# Reshaping a minibinder against thioredoxin

The target was thioredoxin, a small redox protein, from Candidatus Schneideria nysicola, and the starting design was a helical minibinder of 70 residues. All structures here are models, and every verdict on binding is a prediction drawn from a modeled interface rather than a measurement.

Target sequence: MNNVDNKIIYLNDKNFDKVVLQSDTACLVDFWADWCAPCKQISAILDEICKDFDKNLIIAKLNVSEYTSIANKYNIRSIPTLLLFRNGEVIANKTGSCSKEQLMTFLRTSI

Starting binder: PKSFEEDLREVIDILKSNKDRKKSIKEGRKILKRAIYRAFKNNLSEEELEELTDEIFDRIFFIVVLGIDQ

Predicted structure:
Amino acid sequence: MNNVDNKIIYLNDKNFDKVVLQSDTACLVDFWADWCAPCKQISAILDEICKDFDKNLIIAKLNVSEYTSIANKYNIRSIPTLLLFRNGEVIANKTGSCSKEQLMTFLRTSI
Amino acid sequence: PKSFEEDLREVIDILKSNKDRKKSIKEGRKILKRAIYRAFKNNLSEEELEELTDEIFDRIFFIVVLGIDQ
Repeated sequence: MNNVDNKIIYLNDKNFDKVVLQSDTACLVDFWADWCAPCKQISAILDEICKDFDKNLIIAKLNVSEYTSIANKYNIRSIPTLLLFRNGEVIANKTGSCSKEQLMTFLRTSI
Repeated sequence: PKSFEEDLREVIDILKSNKDRKKSIKEGRKILKRAIYRAFKNNLSEEELEELTDEIFDRIFFIVVLGIDQ
């Protein structure tokens, strides 16, 4: 089965600034790595909710093992970590595993 | 036979090499998993062994590669 998750953006060092820092839309960045089992739970929840936020939220993912400079810049100390960006600034963060309801509450209270 | 401490030192050394991050992570994690299983398989379930491996590797990665304080 082809993966059809076009609404989640996979970040790299070339697109991070444009997608995350320069966008007028709030951007939720999921910091993850391959060894991180709870990161997979977060990824699945993000897949479920990305259509609910449509034009109000960009959902993006950054692999901390591949882009360590970006992870260091934002002081990522553990994974999974979600950072919410607005107008080039981090406005909220959430670390650790969470349920879909906890994630929705985080987003609703922070946007 | 290597002690757990010797295995941990090897994992740290591999991660510090910084020559090929993806390969270093794969090899370091393999070594750590073997070390955890060797040390704790009689005390922990397979699920607990995997969780412990992931938790310890996560901590080592962030300390060694990302340079955070403990």

The binder sat mainly on its third helix. Its Phe57 and Phe61, joined by Ile25 and Arg29 from the second helix, gathered around the target's Trp35. Phe61 also reached the target's Val64 and Ser65, while Phe62 lay along the target loop from Ile76 to Ile79. The binder's Leu66 met the target helix bearing Thr68, Ala71 and Asn72. Its Ile68 leaned on the target's Arg77, whose backbone formed a hydrogen bond with the binder's Arg59.

Each substitution below is in the binder, and each variant was built from the current lead, initially the starting design.

Variant 1. With Phe57→Gln and Phe61→Met, the binder was predicted to bind worse than the current lead. It could not be placed reliably on the target. Both rings had rested against the target's Trp35, so losing aromatic surface there is a plausible cause, though the two effects cannot be separated.

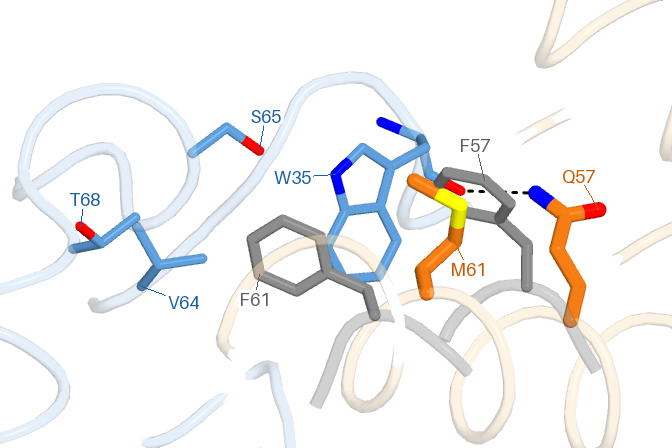
Phe57→Gln and Phe61→Met near the target's Trp35, Val64 and Ser65, with old side chains gray, new ones orange and target residues blue. Each close-up shows one of several predicted models, with close polar atoms joined by dashes; the description keeps to bonds found in a majority of the models.

Variant 2. If I had to sum up the prediction for Asp54→Lys, Phe57→Leu and Phe62→Ala in a word, it'd be worse. Again the model found no dependable binding position. Asp54 had only grazed the target, whereas the phenylalanines had covered its Trp35 and its Ile76 to Ile79 loop, which makes their loss the likelier explanation.

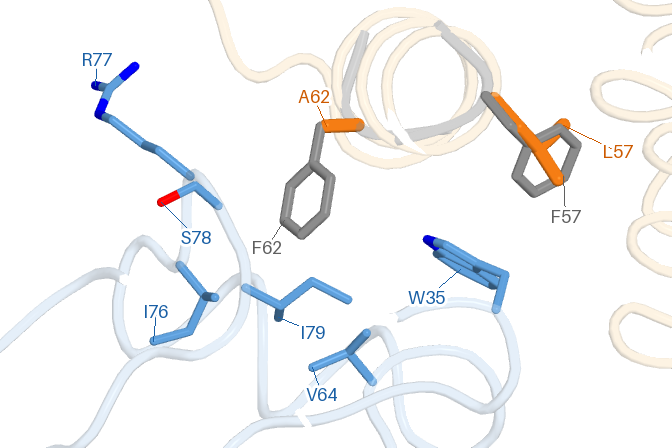
Phe57→Leu and Phe62→Ala, laid onto the earlier design's pose, with the target's Trp35 and Ile76 to Ile79.

Variant 3. Carrying Glu5→Arg, Arg29→His and Lys33→Arg, the binder formed a modeled interaction that roughly matched that of the current lead. His29 touched the target's Trp35 as arginine had, and positions 5 and 33 made no lasting target contact before or after. The lead stayed as it was.

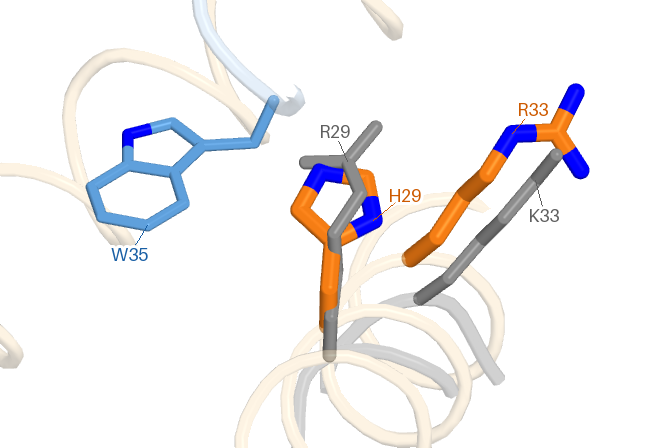
Arg29→His and Lys33→Arg with the target's Trp35.

Variant 4. The Ile25→His and Phe61→Asn variant showed far poorer predicted binding, and its placement became uncertain. Both original residues had lain against the target's Trp35 and Ser65. More polar replacements probably stripped this patch of its hydrophobic cover.

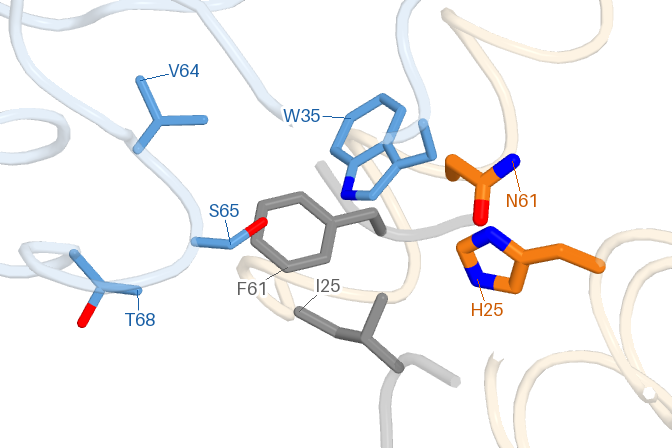
Ile25→His and Phe61→Asn near the target's Trp35, Val64 and Ser65.

Variant 5. The Asp58→Gln variant was predicted to bind better than the current lead, and replaced it. Aspartate had merely brushed the target's Trp35 and Ile79. Glutamine settled against both, reached Ser78 and formed a hydrogen bond with the Ile79 backbone, probably helped by its extra length and neutral amide. The binder's Leu66 also gained a backbone hydrogen bond to the target's Asn72, although Ile25 drew away from the target's Ser65 and Arg29 from Trp35.

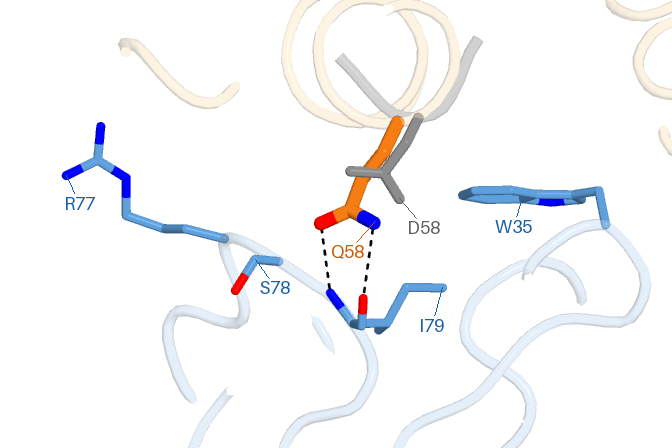
Asp58→Gln with the target's Trp35, Ser78 and Ile79.

Variant 6. For Asp54→Asn, the one-word forecast was neutral. Either side chain only skimmed the target's Trp35 and Ala37, so the charge seemed to matter little in this setting. The binder's Arg29 returned to Trp35, but the substitution was not kept.

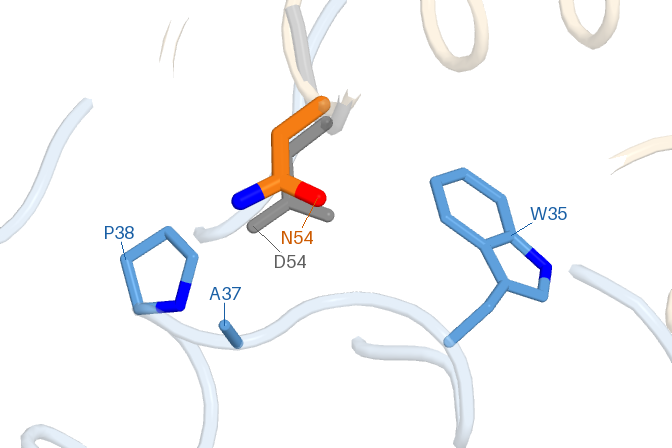
Asp54→Asn beside the target's Trp35, Ala37 and Pro38.

Variant 7. With Ile68→Val, the modeled interaction was stronger than that of the current lead, and the substitution was carried forward. Valine, one carbon smaller, rested on the target's Arg77 just as isoleucine had. The contacts do not explain the gain.

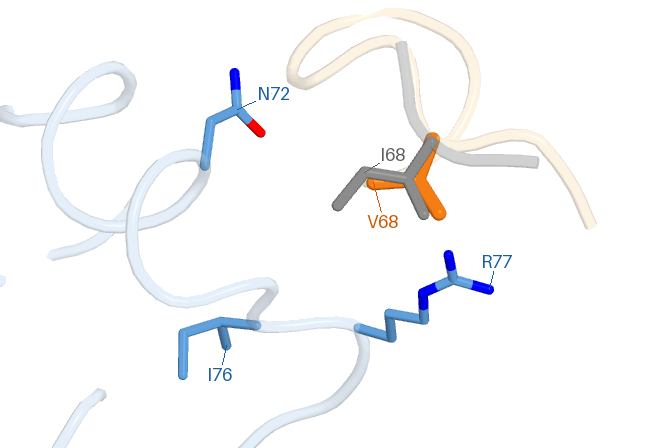
Ile68→Val next to the target's Ile76 and Arg77.

Variant 8. Combining Ile25→Met, Asp54→Trp and Gln58→Arg gave poorer predicted binding. Met25 added contact with the target's Ser65, and Trp54 spread across its Trp35, Cys36 and Pro38. Arg58, however, kept only Trp35, giving up Ser78 and the hydrogen bond to Ile79, while the binder's Leu66 let go of the target's Asn72. Those losses may have outweighed the new surface.

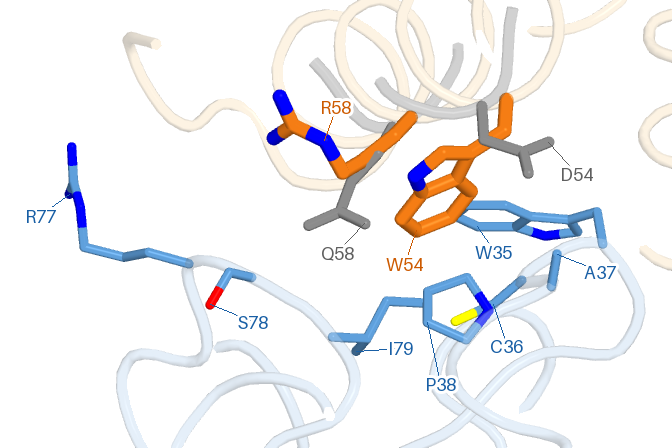
Asp54→Trp and Gln58→Arg with the target's Trp35 to Pro38 and Arg77 to Ile79.

Variant 9. Next to the current lead, the Phe62→Leu variant was expected to bind worse. Phenylalanine had spanned the target's Ile76 to Ile79, but leucine held only Arg77. The binder's Gln58 picked up contact with Ile79, yet Phe61 lost the target's Val64 and Leu66 lost Asn72. The broad ring apparently helped seat the whole helix.

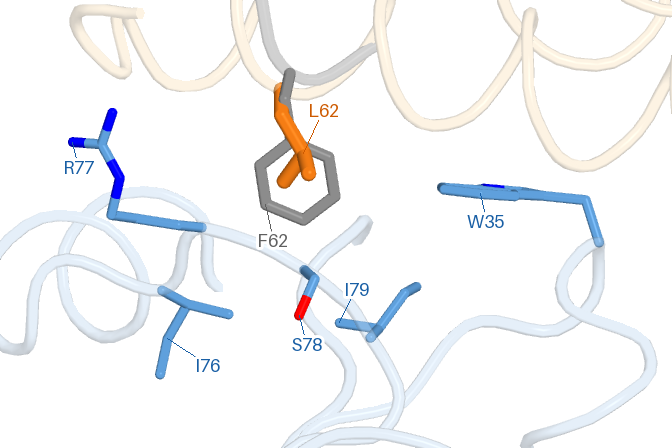
Phe62→Leu against the target loop from Ile76 to Ile79.

Variant 10. Summed up in a word, the prediction for Val68→Trp was worse. Tryptophan kept valine's contact with the target's Arg77, added Asn75 and made a hydrogen bond to the Ile76 backbone. These additions leave the decline unexplained, though so large a ring may be awkward to fit on this binder loop.

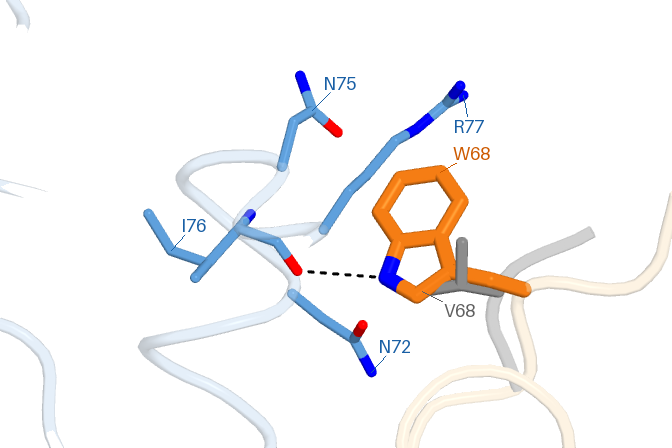
Val68→Trp near the target's Asn75, Ile76 and Arg77.

Variant 11. Carrying Arg29→His alone, the binder formed a stronger computed interaction and became the current lead. Arginine had by now been only faintly touching the target's Trp35, whereas the compact histidine ring sat against it. The binder's Glu50 also met the target's Ala37, and Asp54 gained a hydrogen bond to the Ala37 backbone and contact with Pro38. The same substitution had been part of the neutral variant 3, so its value may depend on the surrounding sequence.

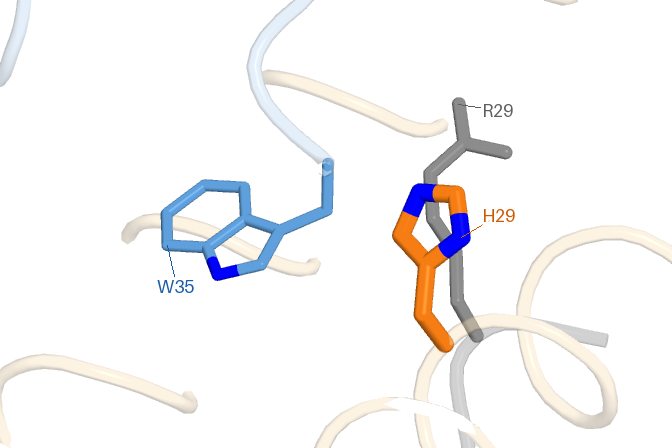
Arg29→His beside the target's Trp35.

Variant 12. The Ile25→Ser and Phe57→Met variant showed essentially unchanged predicted binding and was set aside. Methionine preserved the contact with the target's Trp35, but little Ser25 hardly reached Ser65, where isoleucine had rested. The binder's Asp54 lost its hydrogen bond to Ala37, while Lys22 formed a salt bridge with the target's Asp34, which Lys26 also touched. Gains and losses may have canceled.

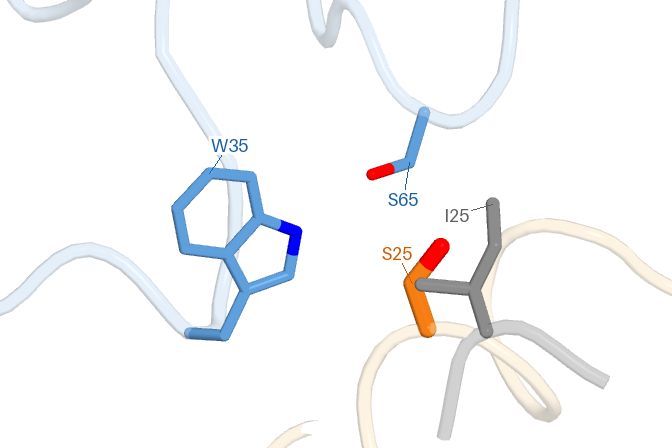
Ile25→Ser with the target's Trp35 and Ser65.

Variant 13. The Phe61→Tyr variant was predicted to bind far worse than the current lead. Tyrosine stayed on the target's Trp35 and made a hydrogen bond to the Val64 backbone, but lost phenylalanine's close fit against Val64 and Ser65. The binder's Glu50 and Leu66 also parted from the target's Ala37 and Asn72, respectively. Accommodating one extra hydroxyl seems to have disturbed both ends of the interface.

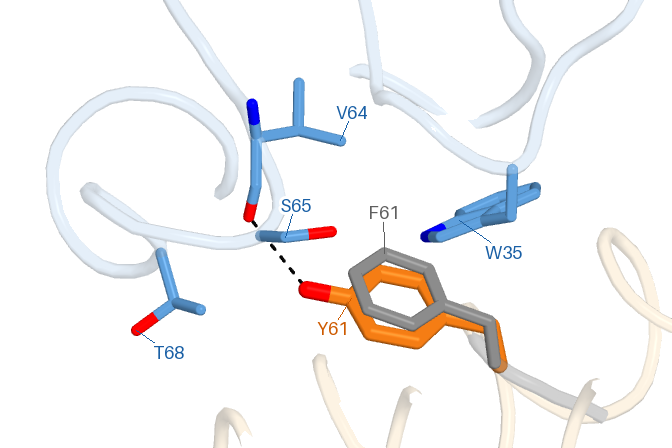
Phe61→Tyr among the target's Trp35, Val64, Ser65 and Thr68.

Variant 14. For Phe57→Met, Gln58→Met and Leu66→Phe together, the forecast in brief was far worse. Met57 still met the target's Trp35, and Met58 kept glutamine's neighbors but could not make its hydrogen bond to Ile79. Phe66 added the target's Ala71 while losing the backbone hydrogen bond to Asn72. Elsewhere, the binder's Val65 reached the target's Thr68 and Asp54 left Pro38. The missing hydrogen bonds are plausible causes, but no single substitution can be blamed.

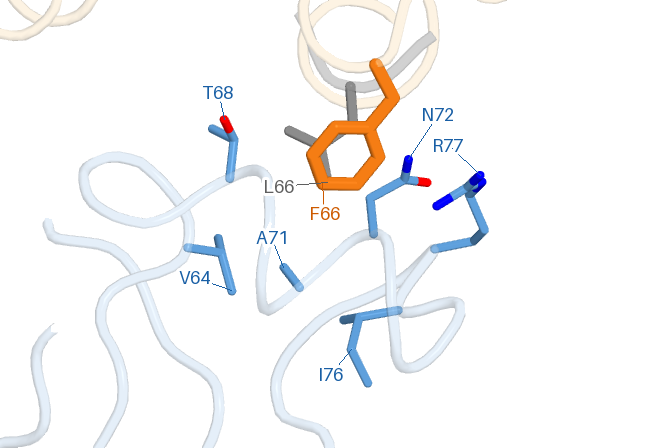
Leu66→Phe with the target's Thr68, Ala71 and Asn72.

Variant 15. With Phe57→Leu, the predicted interaction was weaker than that of the current lead. Leucine still touched the target's Trp35, and the binder's Arg21 reached Ser65. However, His29 slipped off Trp35, and both the Glu50 contact and the Asp54 hydrogen bond to the target's Ala37 disappeared. A short, branched side chain may support this corner less well.

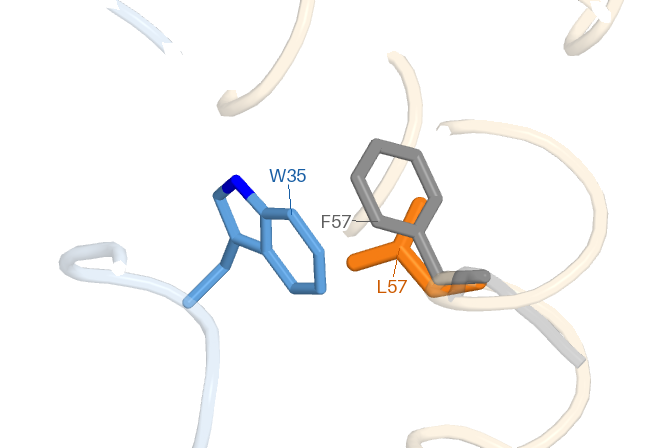
Phe57→Leu against the target's Trp35.

Variant 16. The Glu5→Arg and Lys30→Glu variant showed better predicted binding, and both substitutions joined the lead. Neither position touched the target consistently before or after, so the contacts offer no explanation. An effect on the binder's own helices or charge distribution is possible.

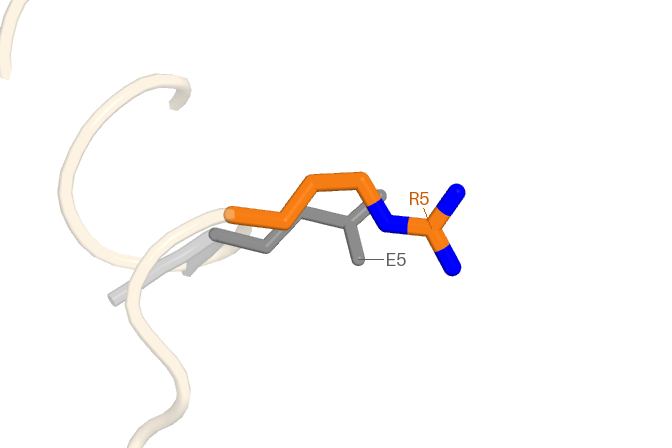
Glu5→Arg, with no target residue close enough to be drawn.

Variant 17. Next to the current lead, the Phe40→Tyr and Phe57→Met variant was predicted to bind far worse. Position 40 stayed clear of the interface, and Met57 remained against the target's Trp35, so the contacts do not account for the drop. The new hydroxyl might have unsettled the binder's fold, but it was never tried alone.

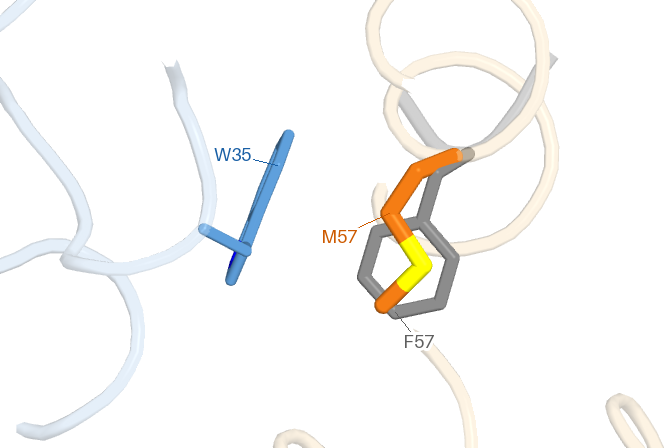
Phe57→Met beside the target's Trp35.

Variant 18. In a word, the prediction for Lys26→Arg, Phe57→Met and Ile63→Lys was better, and all three were kept. Met57 took over the ring's contact with the target's Trp35, while positions 26 and 63 had no persistent target partner in either form. The binder's tail gained hydrogen bonds to the target's Arg77, one from the Asp69 backbone and one from Gln70 to the arginine's backbone. That anchoring may explain the gain. Met57 had also appeared in neutral and much poorer variants, so it cannot take the credit alone.

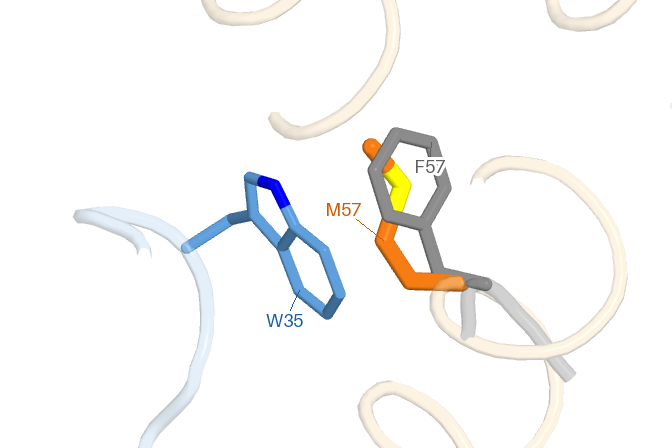
Phe57→Met with the target's Trp35.

Variant 18 was the best design overall, with a confidently modeled interface and far better predicted binding than the start. It carried Glu5→Arg, Lys26→Arg, Arg29→His, Lys30→Glu, Phe57→Met, Asp58→Gln, Ile63→Lys and Ile68→Val.

Final binder: PKSFREDLREVIDILKSNKDRKKSIREGHEILKRAIYRAFKNNLSEEELEELTDEIMQRIFFKVVLGVDQ

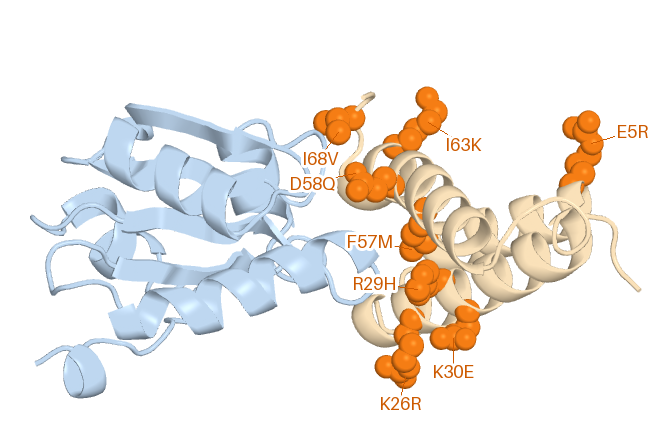
The whole final complex, with the target pale blue, the binder pale orange and the side chains that differ from the start as orange spheres.

The predictions favor a binder that surrounds the target's Trp35 and grips its Ile76 to Ile79 loop. That means phenylalanine at binder position 61, against Trp35, Val64 and Ser65, and another at 62, along the loop. Glutamine suits position 58, where its amide can reach the Ile79 backbone. Histidine at 29 and phenylalanine at 57, or methionine in some sequences, complete the cover over Trp35.

At the edges, the models favor a small valine at binder position 68 by the target's Arg77, and are compatible with leucine at 66 by Thr68 and Asn72. Polar links rounded out the final interface: from binder to target, Arg21 met Thr68, Lys22 paired with Glu66, Asp54 bonded to the Ala37 backbone and the tail held Arg77.

The predictions argue against tyrosine at binder position 61, leucine at 57 or 62, and tryptophan at 68. Combinations that removed the Gln58 amide or the Phe61 ring also fared poorly. Extra bulk or a new hydrogen bond was no guarantee of improvement, especially when it cost contacts elsewhere along the third helix.